The target is a DUF493 domain-containing protein from Flavobacteriia: MTNISQKSNDFYKRFEIQLKESQNWPGSYIFKFIIKNNSKDLDKLKMILSNYKGDLNVKSSDKGNYKSISFESFVISPSEVIDIYKRVSSLDNIISL

The starting design is an 88-residue minibinder: MTEEERAFELFEDALETGDFEPLRFLPSPEIRAALSEVYFEAADEVADTYEDPDEVDPDEILAALPPGRRRRLLARIRRLLRRLFRRR

Here is the predicted structure of the unmutated complex.
């Protein structure tokens, strides 16, 4: 059967390596999230992100079916980036890019 | 493989599988932002063709595109990536 915990750890381990290679740390990182156009998913995401220092920008899609959230944050380490993604992943209806 | 080719292949694979998580592995924030925008608007363009778009995720919408729409989306992605990597 699947080893979901081990696959999740392996995915984030590879991501951490890529983050270390892609830029210097501490540094700025831009998170991208996509949600359906309903206000409670945005409120939940804002609540999680409010624990981190950064600038949040919200854009609606052309026909209004989705919202794109950009969060630019000064992040201490790749581990903090991953921690933020993991916290957001606890929400069911948010696509993190 | 070039970074441009890798970005295109990741998006193409994501359209086939419906799993767009691997796009965050792309190192360039400009490329990730551009692909996120195409993802976002492409799903939006066809969401209204569903009877209940709230019941369908954008990943599912994009993975279910007819071959013609899929080809046009991939062509748009290829042109976008060529433009962005030319500037680098």
């Amino acid at each position: 059967m699947t080893n979901i915990s081990q696959k999740s750890n392996d995915f984030y381990k590879r991501f951490e390596i890529q983050l270390k290679e892609s830029q210097n740390w501490p540094g700025s990182y831009i998170f991208k999230f996509i949600i359906k156009n309903n206000s409670k998913d945005l409120d939940k995401l804002k609540m999680i992100l409010s624990n981190y220092k950064g600038d949040l920008n919200v854009k609606s899609s052309d026909k209004g079916n989705y919202k794109s959230i950009s969060f630019e944050s000064f992040v201490i380490s790749p581990s903090e980036v991953i921690d933020i993604y993991k916290r957001v992943s606890s929400l069911d209806n948010i696509i993190s890019l | 493989m070039t970074e441009e080719e890798r970005a295109f292949e990741l998006f193409e694979d994501a359209l086939e599988t419906g799993d767009f998580e691997p796009l965050r592995f792309l190192p360039s924030p400009e490329i990730r932002a551009a692909l996120s925008e195409v993802y976002f608007e492409a799903a939006d363009e066809v969401a209204d063709t569903y009877e209940d778009p709230d019941e369908v995720d954008p990943d599912e919408i994009l993975a279910a595109l007819p071959p013609g729409r899929r080809r046009r989306l991939l062509a748009r992605i290829r042109r976008l990536l060529r433009r962005l990597f030319r500037r680098r």

The site spans the target's helical residues F11, F15 and Y85, strands bearing K32, I34 and Y66, a polar loop from S61 to N65, and the C-terminal I95 and L97. All structures and outcomes here are computed predictions, untested by experiment.

## Variant 1

Does D44H give better predicted affinity than the starting design has? No, far poorer. Binder D44 hydrogen-bonds to target S61, N65 and the loop backbone, whereas H44 merely rests against S61. Histidine probably cannot replace a compact carboxylate that accepts several bonds at once.

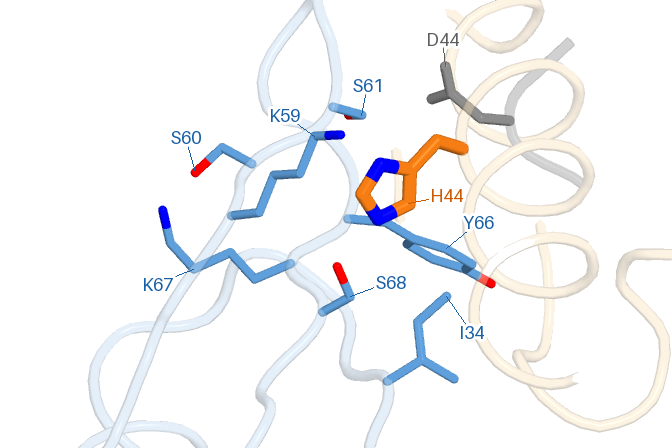
D44H near target S61 and Y66, with the old side chain gray, the new one orange and target residues blue. Only one of the repeated predictions is pictured each time, with dashes for its possible hydrogen bonds; the text goes by what most predictions agree on, which may be fewer bonds.

## Variant 2

Do D44T and P58F strengthen the modelled hold on the target? No, it stays roughly where it was. T44 touches target S61 and Y66 without the loop hydrogen bonds, and F58 trades target I95 for I34. The binder shifts, and new contacts may offset the losses.

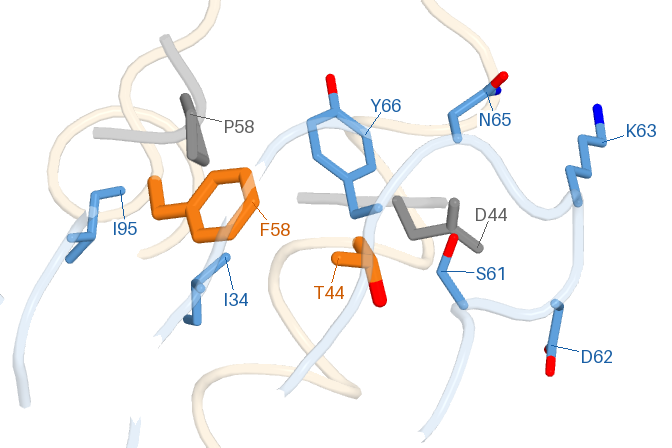
D44T and P58F with target I34, S61, N65, Y66 and I95.

## Variant 3

Could Y39H, D44H, A47D and P58F cost the binder some grip? Yes, the predicted grip loosens greatly. The binder cannot be placed reliably, so there are no new contacts to interpret. D44H, already harmful alone, is a plausible contributor.

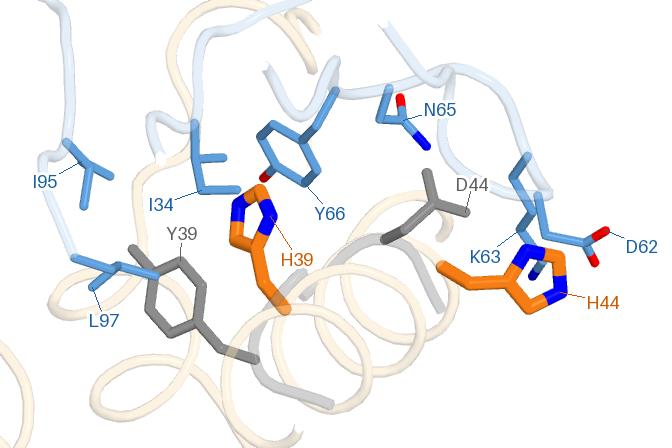
D44H and Y39H laid onto the earlier design's pose, near target I34, N65, Y66 and L97.

## Variant 4

Does the R24M variant retain less affinity than the starting design? No, it is predicted to hold more. M24 gives up a hydrogen bond to the target's S96 backbone, keeps F11, F15 and Y85, and adds L97. This largely hydrophobic patch probably prefers an uncharged side chain. The variant becomes the working design.

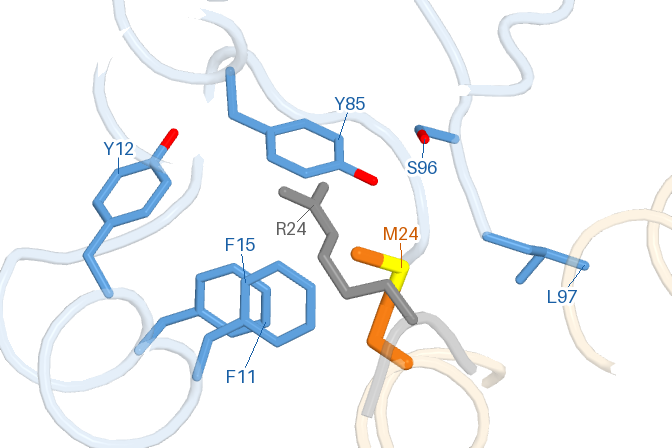
R24M among target F11, F15, Y85, S96 and L97.

## Variant 5

Is there any binding penalty from P58E? Yes, a penalty is predicted. Binder P58, in helix 4, lies against target K36 and Y66. Glutamate forms a salt bridge with K36 but leaves Y66, and the charge pair apparently does not repay the lost packing.

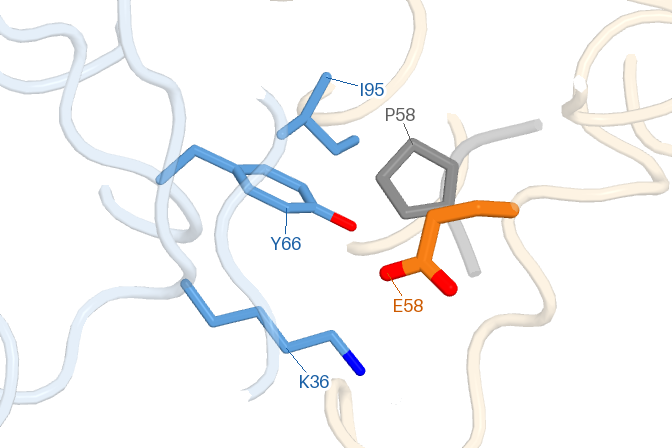
P58E beside target K36, Y66 and I95.

## Variant 6

Do D19Y, F20I, P29T and F40W improve on the working design's affinity? No, computed affinity is much poorer. Binder F40 spans target I34, K59, S60, S61, Y66 and S68, while W40 keeps only I34. Tryptophan may be too bulky here, though its effect is not isolated.

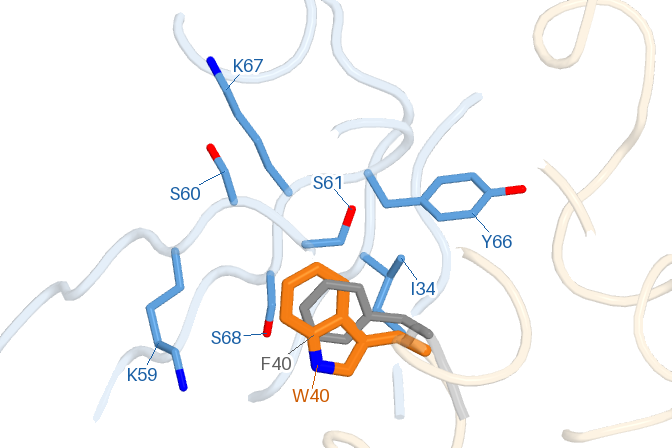
F40W with target I34, K59, S61, Y66 and S68.

## Variant 7

Does A43Y strengthen the binder's hold? No, predicted binding gets much weaker. Y43 keeps target Y66 and reaches I95, but binder P58 loses its own contact with Y66. The large ring probably crowds this part of the interface.

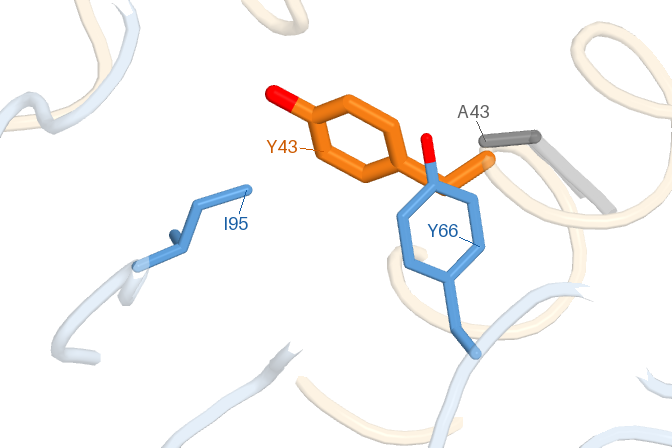
A43Y beside target Y66 and I95.

## Variant 8

Could F25Y, R32I, Y39V and A43I cost some grip? Yes, the modelled grip loosens sharply. Y25 adds hydrogen bonds to target R14 and Q18, but I32 loses arginine's bond to target Y29 and its contact with F15. V39 meets target M1, and I43 stays on Y66. No single mutation can be blamed.

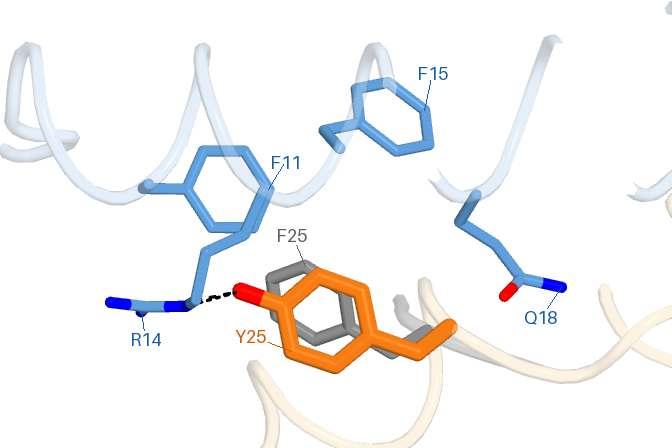
F25Y with target F11, R14, F15 and Q18.

## Variant 9

Does the variant with F20T, S36I, D44H and P58M retain less affinity than the working design? Yes, far less is predicted. I36 and M58 broaden their contacts, but the binder shifts and H44 again lacks aspartate's hydrogen bonds to the target loop. The added packing seems unable to compensate.

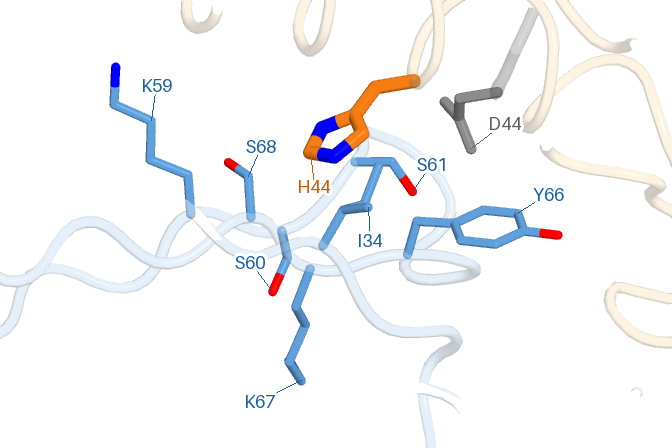
D44H near target K59, S61, Y66 and S68.

## Variant 10

Any binding penalty from D19T, M24G, F40M and D59S? Yes, a large predicted one. M40 preserves much of phenylalanine's packing, whereas G24 has no side chain to offer target F11, F15, Y85 and L97. Vacating that patch is a likely cause, although the other mutations may contribute.

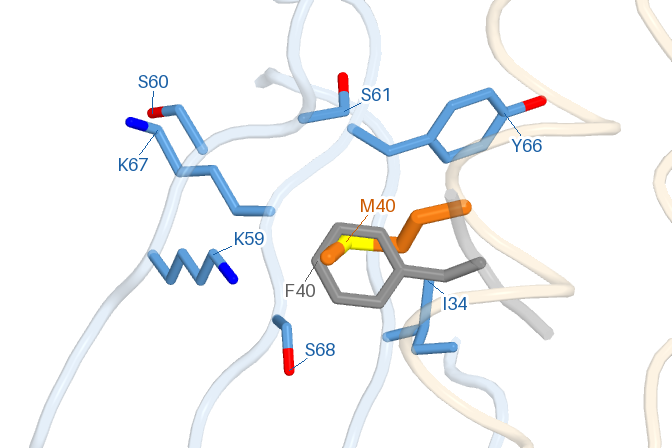
F40M among target I34, S61, Y66, K67 and S68.

## Variant 11

Do A43V and D52N give better affinity than the working design has? Yes, predicted affinity improves. V43 touches target Y66 as alanine does, and binder position 52 makes no lasting contact either way. Valine may fill the space more snugly, but the contacts do not settle the cause. Both mutations join the working design.

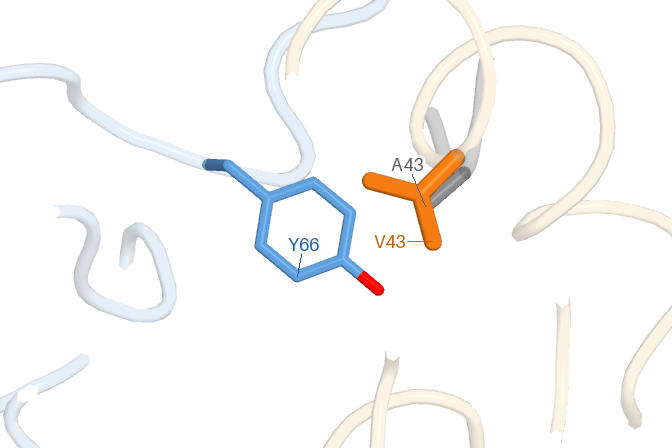
A43V beside target Y66.

## Variant 12

Do F20I, P27D, V56A and D59E strengthen the hold on the target? No, computed binding is far weaker. Binder residue 20 moves from target M1 to I95 and L97, and E59 loses a hydrogen bond to M1's backbone. D27 gains a bond to target Q18 as binder L26 loses one. Releasing the target's N-terminus may be part of the cost.

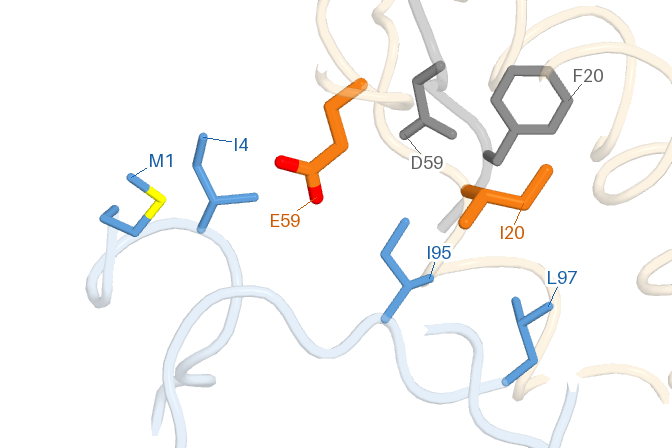
F20I and D59E with target M1, I4, I95 and L97.

## Variant 13

Could E21S cost the binder some grip? Yes, the predicted grip loosens. Binder E21 forms a salt bridge with target K7 and leans on F11. The short, neutral serine only grazes F11, so lost charge pairing and packing probably explain the drop.

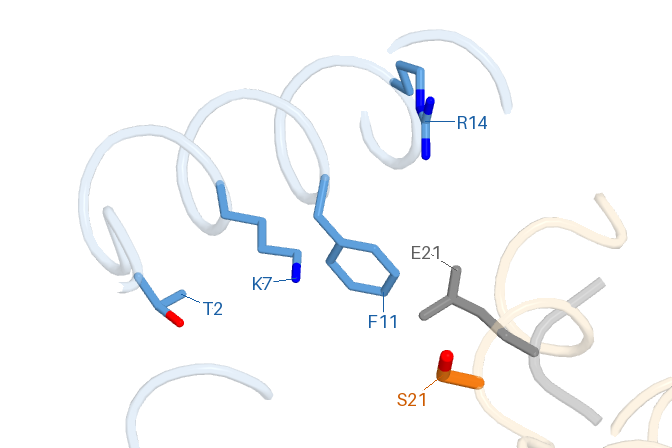
E21S near target T2, K7, F11 and R14.

## Variant 14

Does the variant with E21S, A33D, F40L and E41Q retain less affinity? No, it is predicted to hold more. D33 adds a salt bridge to target K32, and L40 keeps most of phenylalanine's contacts. Q41 bonds to the backbone of target D62, perhaps helped by shedding a like charge. S21 now hydrogen-bonds to target K7, which also pairs with binder D19. Since E21S alone is unfavorable, its companions presumably supply the gain. All four enter the working design.

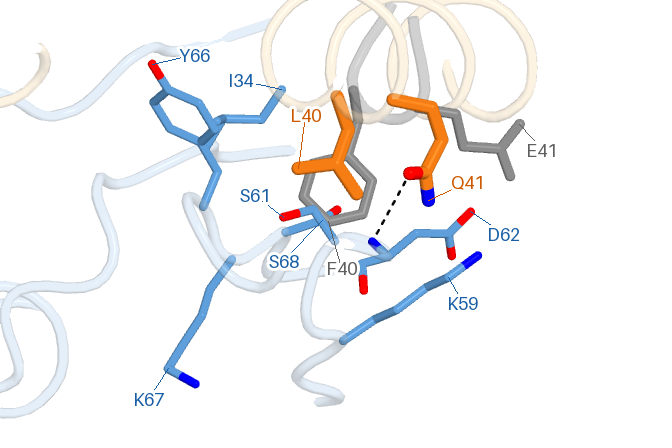
F40L and E41Q with target I34, S61, D62 and Y66.

## Variant 15

Any binding penalty from E37D? None is predicted, and no bonus either. Both acids form a salt bridge with target K59, suggesting that the pairing tolerates a shorter side chain. The working design keeps E37.

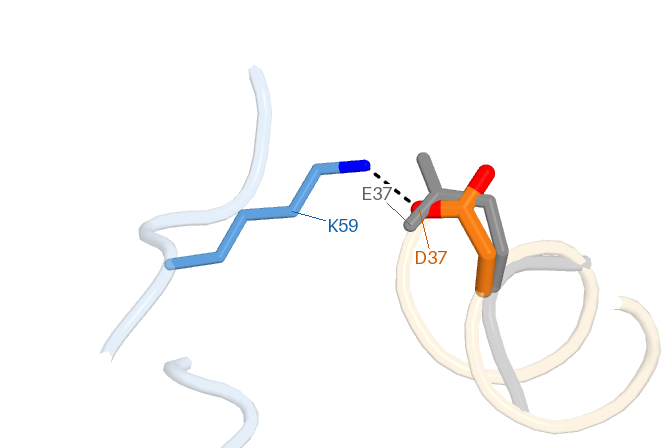
E37D beside target K59.

## Variant 16

Do Q41R, D48E, D54E and P58V give better affinity than the working design has? No, modelled affinity is far poorer. E48 and E54 preserve their hydrogen bonds, but R41 loses the bond to target D62, and V58 leaves target K36 and Y66, keeping only I95. Either loss could matter.

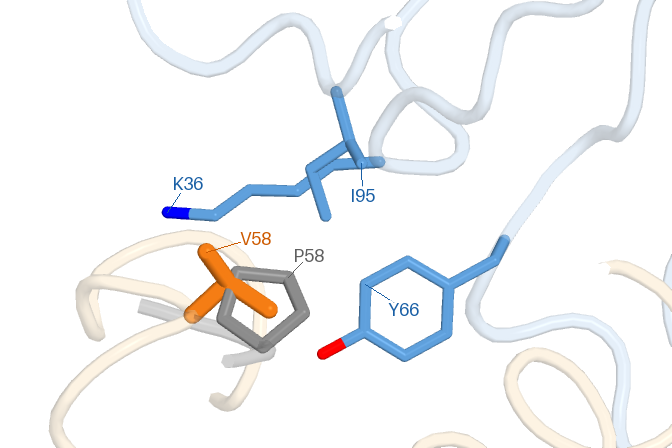
P58V with target K36, Y66 and I95.

## Variant 17

Do S21E, M24R, L40F and Q41E strengthen the binder's hold? No, predicted binding gets much weaker. Each restores a starting residue. E21 misses target K7, R24 loses I4 and F15, and E41 lets go of D62. These losses apparently outweigh the wider reach of binder F40.

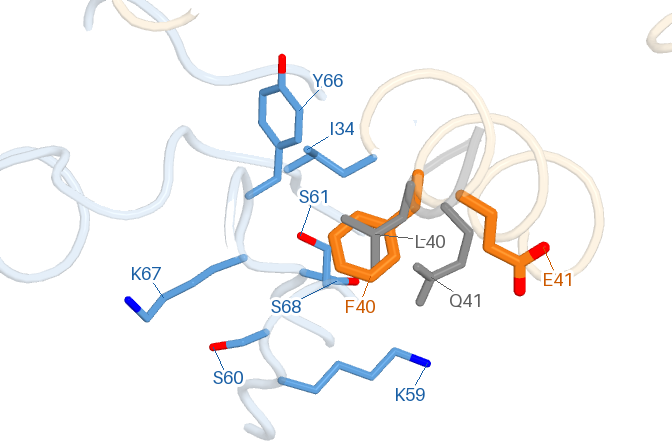
L40F and Q41E near target I34, K59, S61 and Y66.

## What the target wants

The best design is variant 14, which carries E21S, R24M, A33D, F40L, E41Q, A43V and D52N and is predicted to bind far better than the start.

Its sequence is: MTEEERAFELFEDALETGDFSPLMFLPSPEIRDALSEVYLQAVDEVADTYENPDEVDPDEILAALPPGRRRRLLARIRRLLRRLFRRR

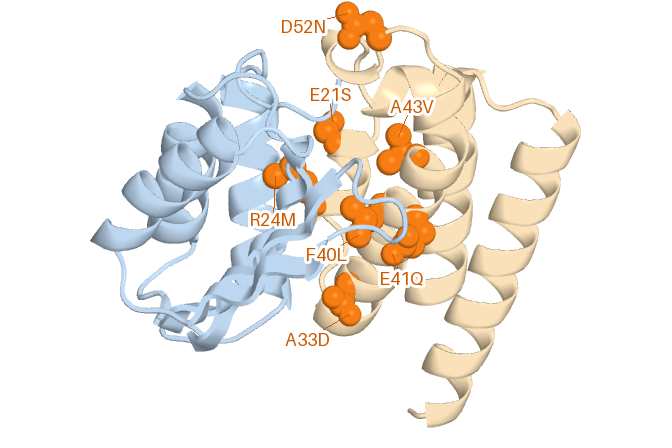
The final complex, with the target pale blue, the binder pale orange and side chains that differ from the start as orange spheres.

The predictions favor hydrophobic side chains on binder helix 2: methionine at 24 against target F15, Y85 and L97, alongside the retained F25. On helix 3 they favor moderate size, with leucine or phenylalanine at 40 across the target's strands and valine at 43 against target Y66. Proline at binder position 58 completes the packing around that tyrosine.

Among the polar contacts, they favor aspartate at 44 to hydrogen-bond with the target's S61 to N65 loop, and accept either acid at 37 opposite target K59. Binder D33, Q41 and the D19 and S21 pairing with target K7 are supported only in combination, as are L40 and V43.

The single mutations to avoid are histidine at 44, tyrosine at 43, glutamate at 58, and serine at 21 without another partner for target K7. Glycine at 24 and tryptophan at 40 also look unfavorable, though each appears only alongside other mutations.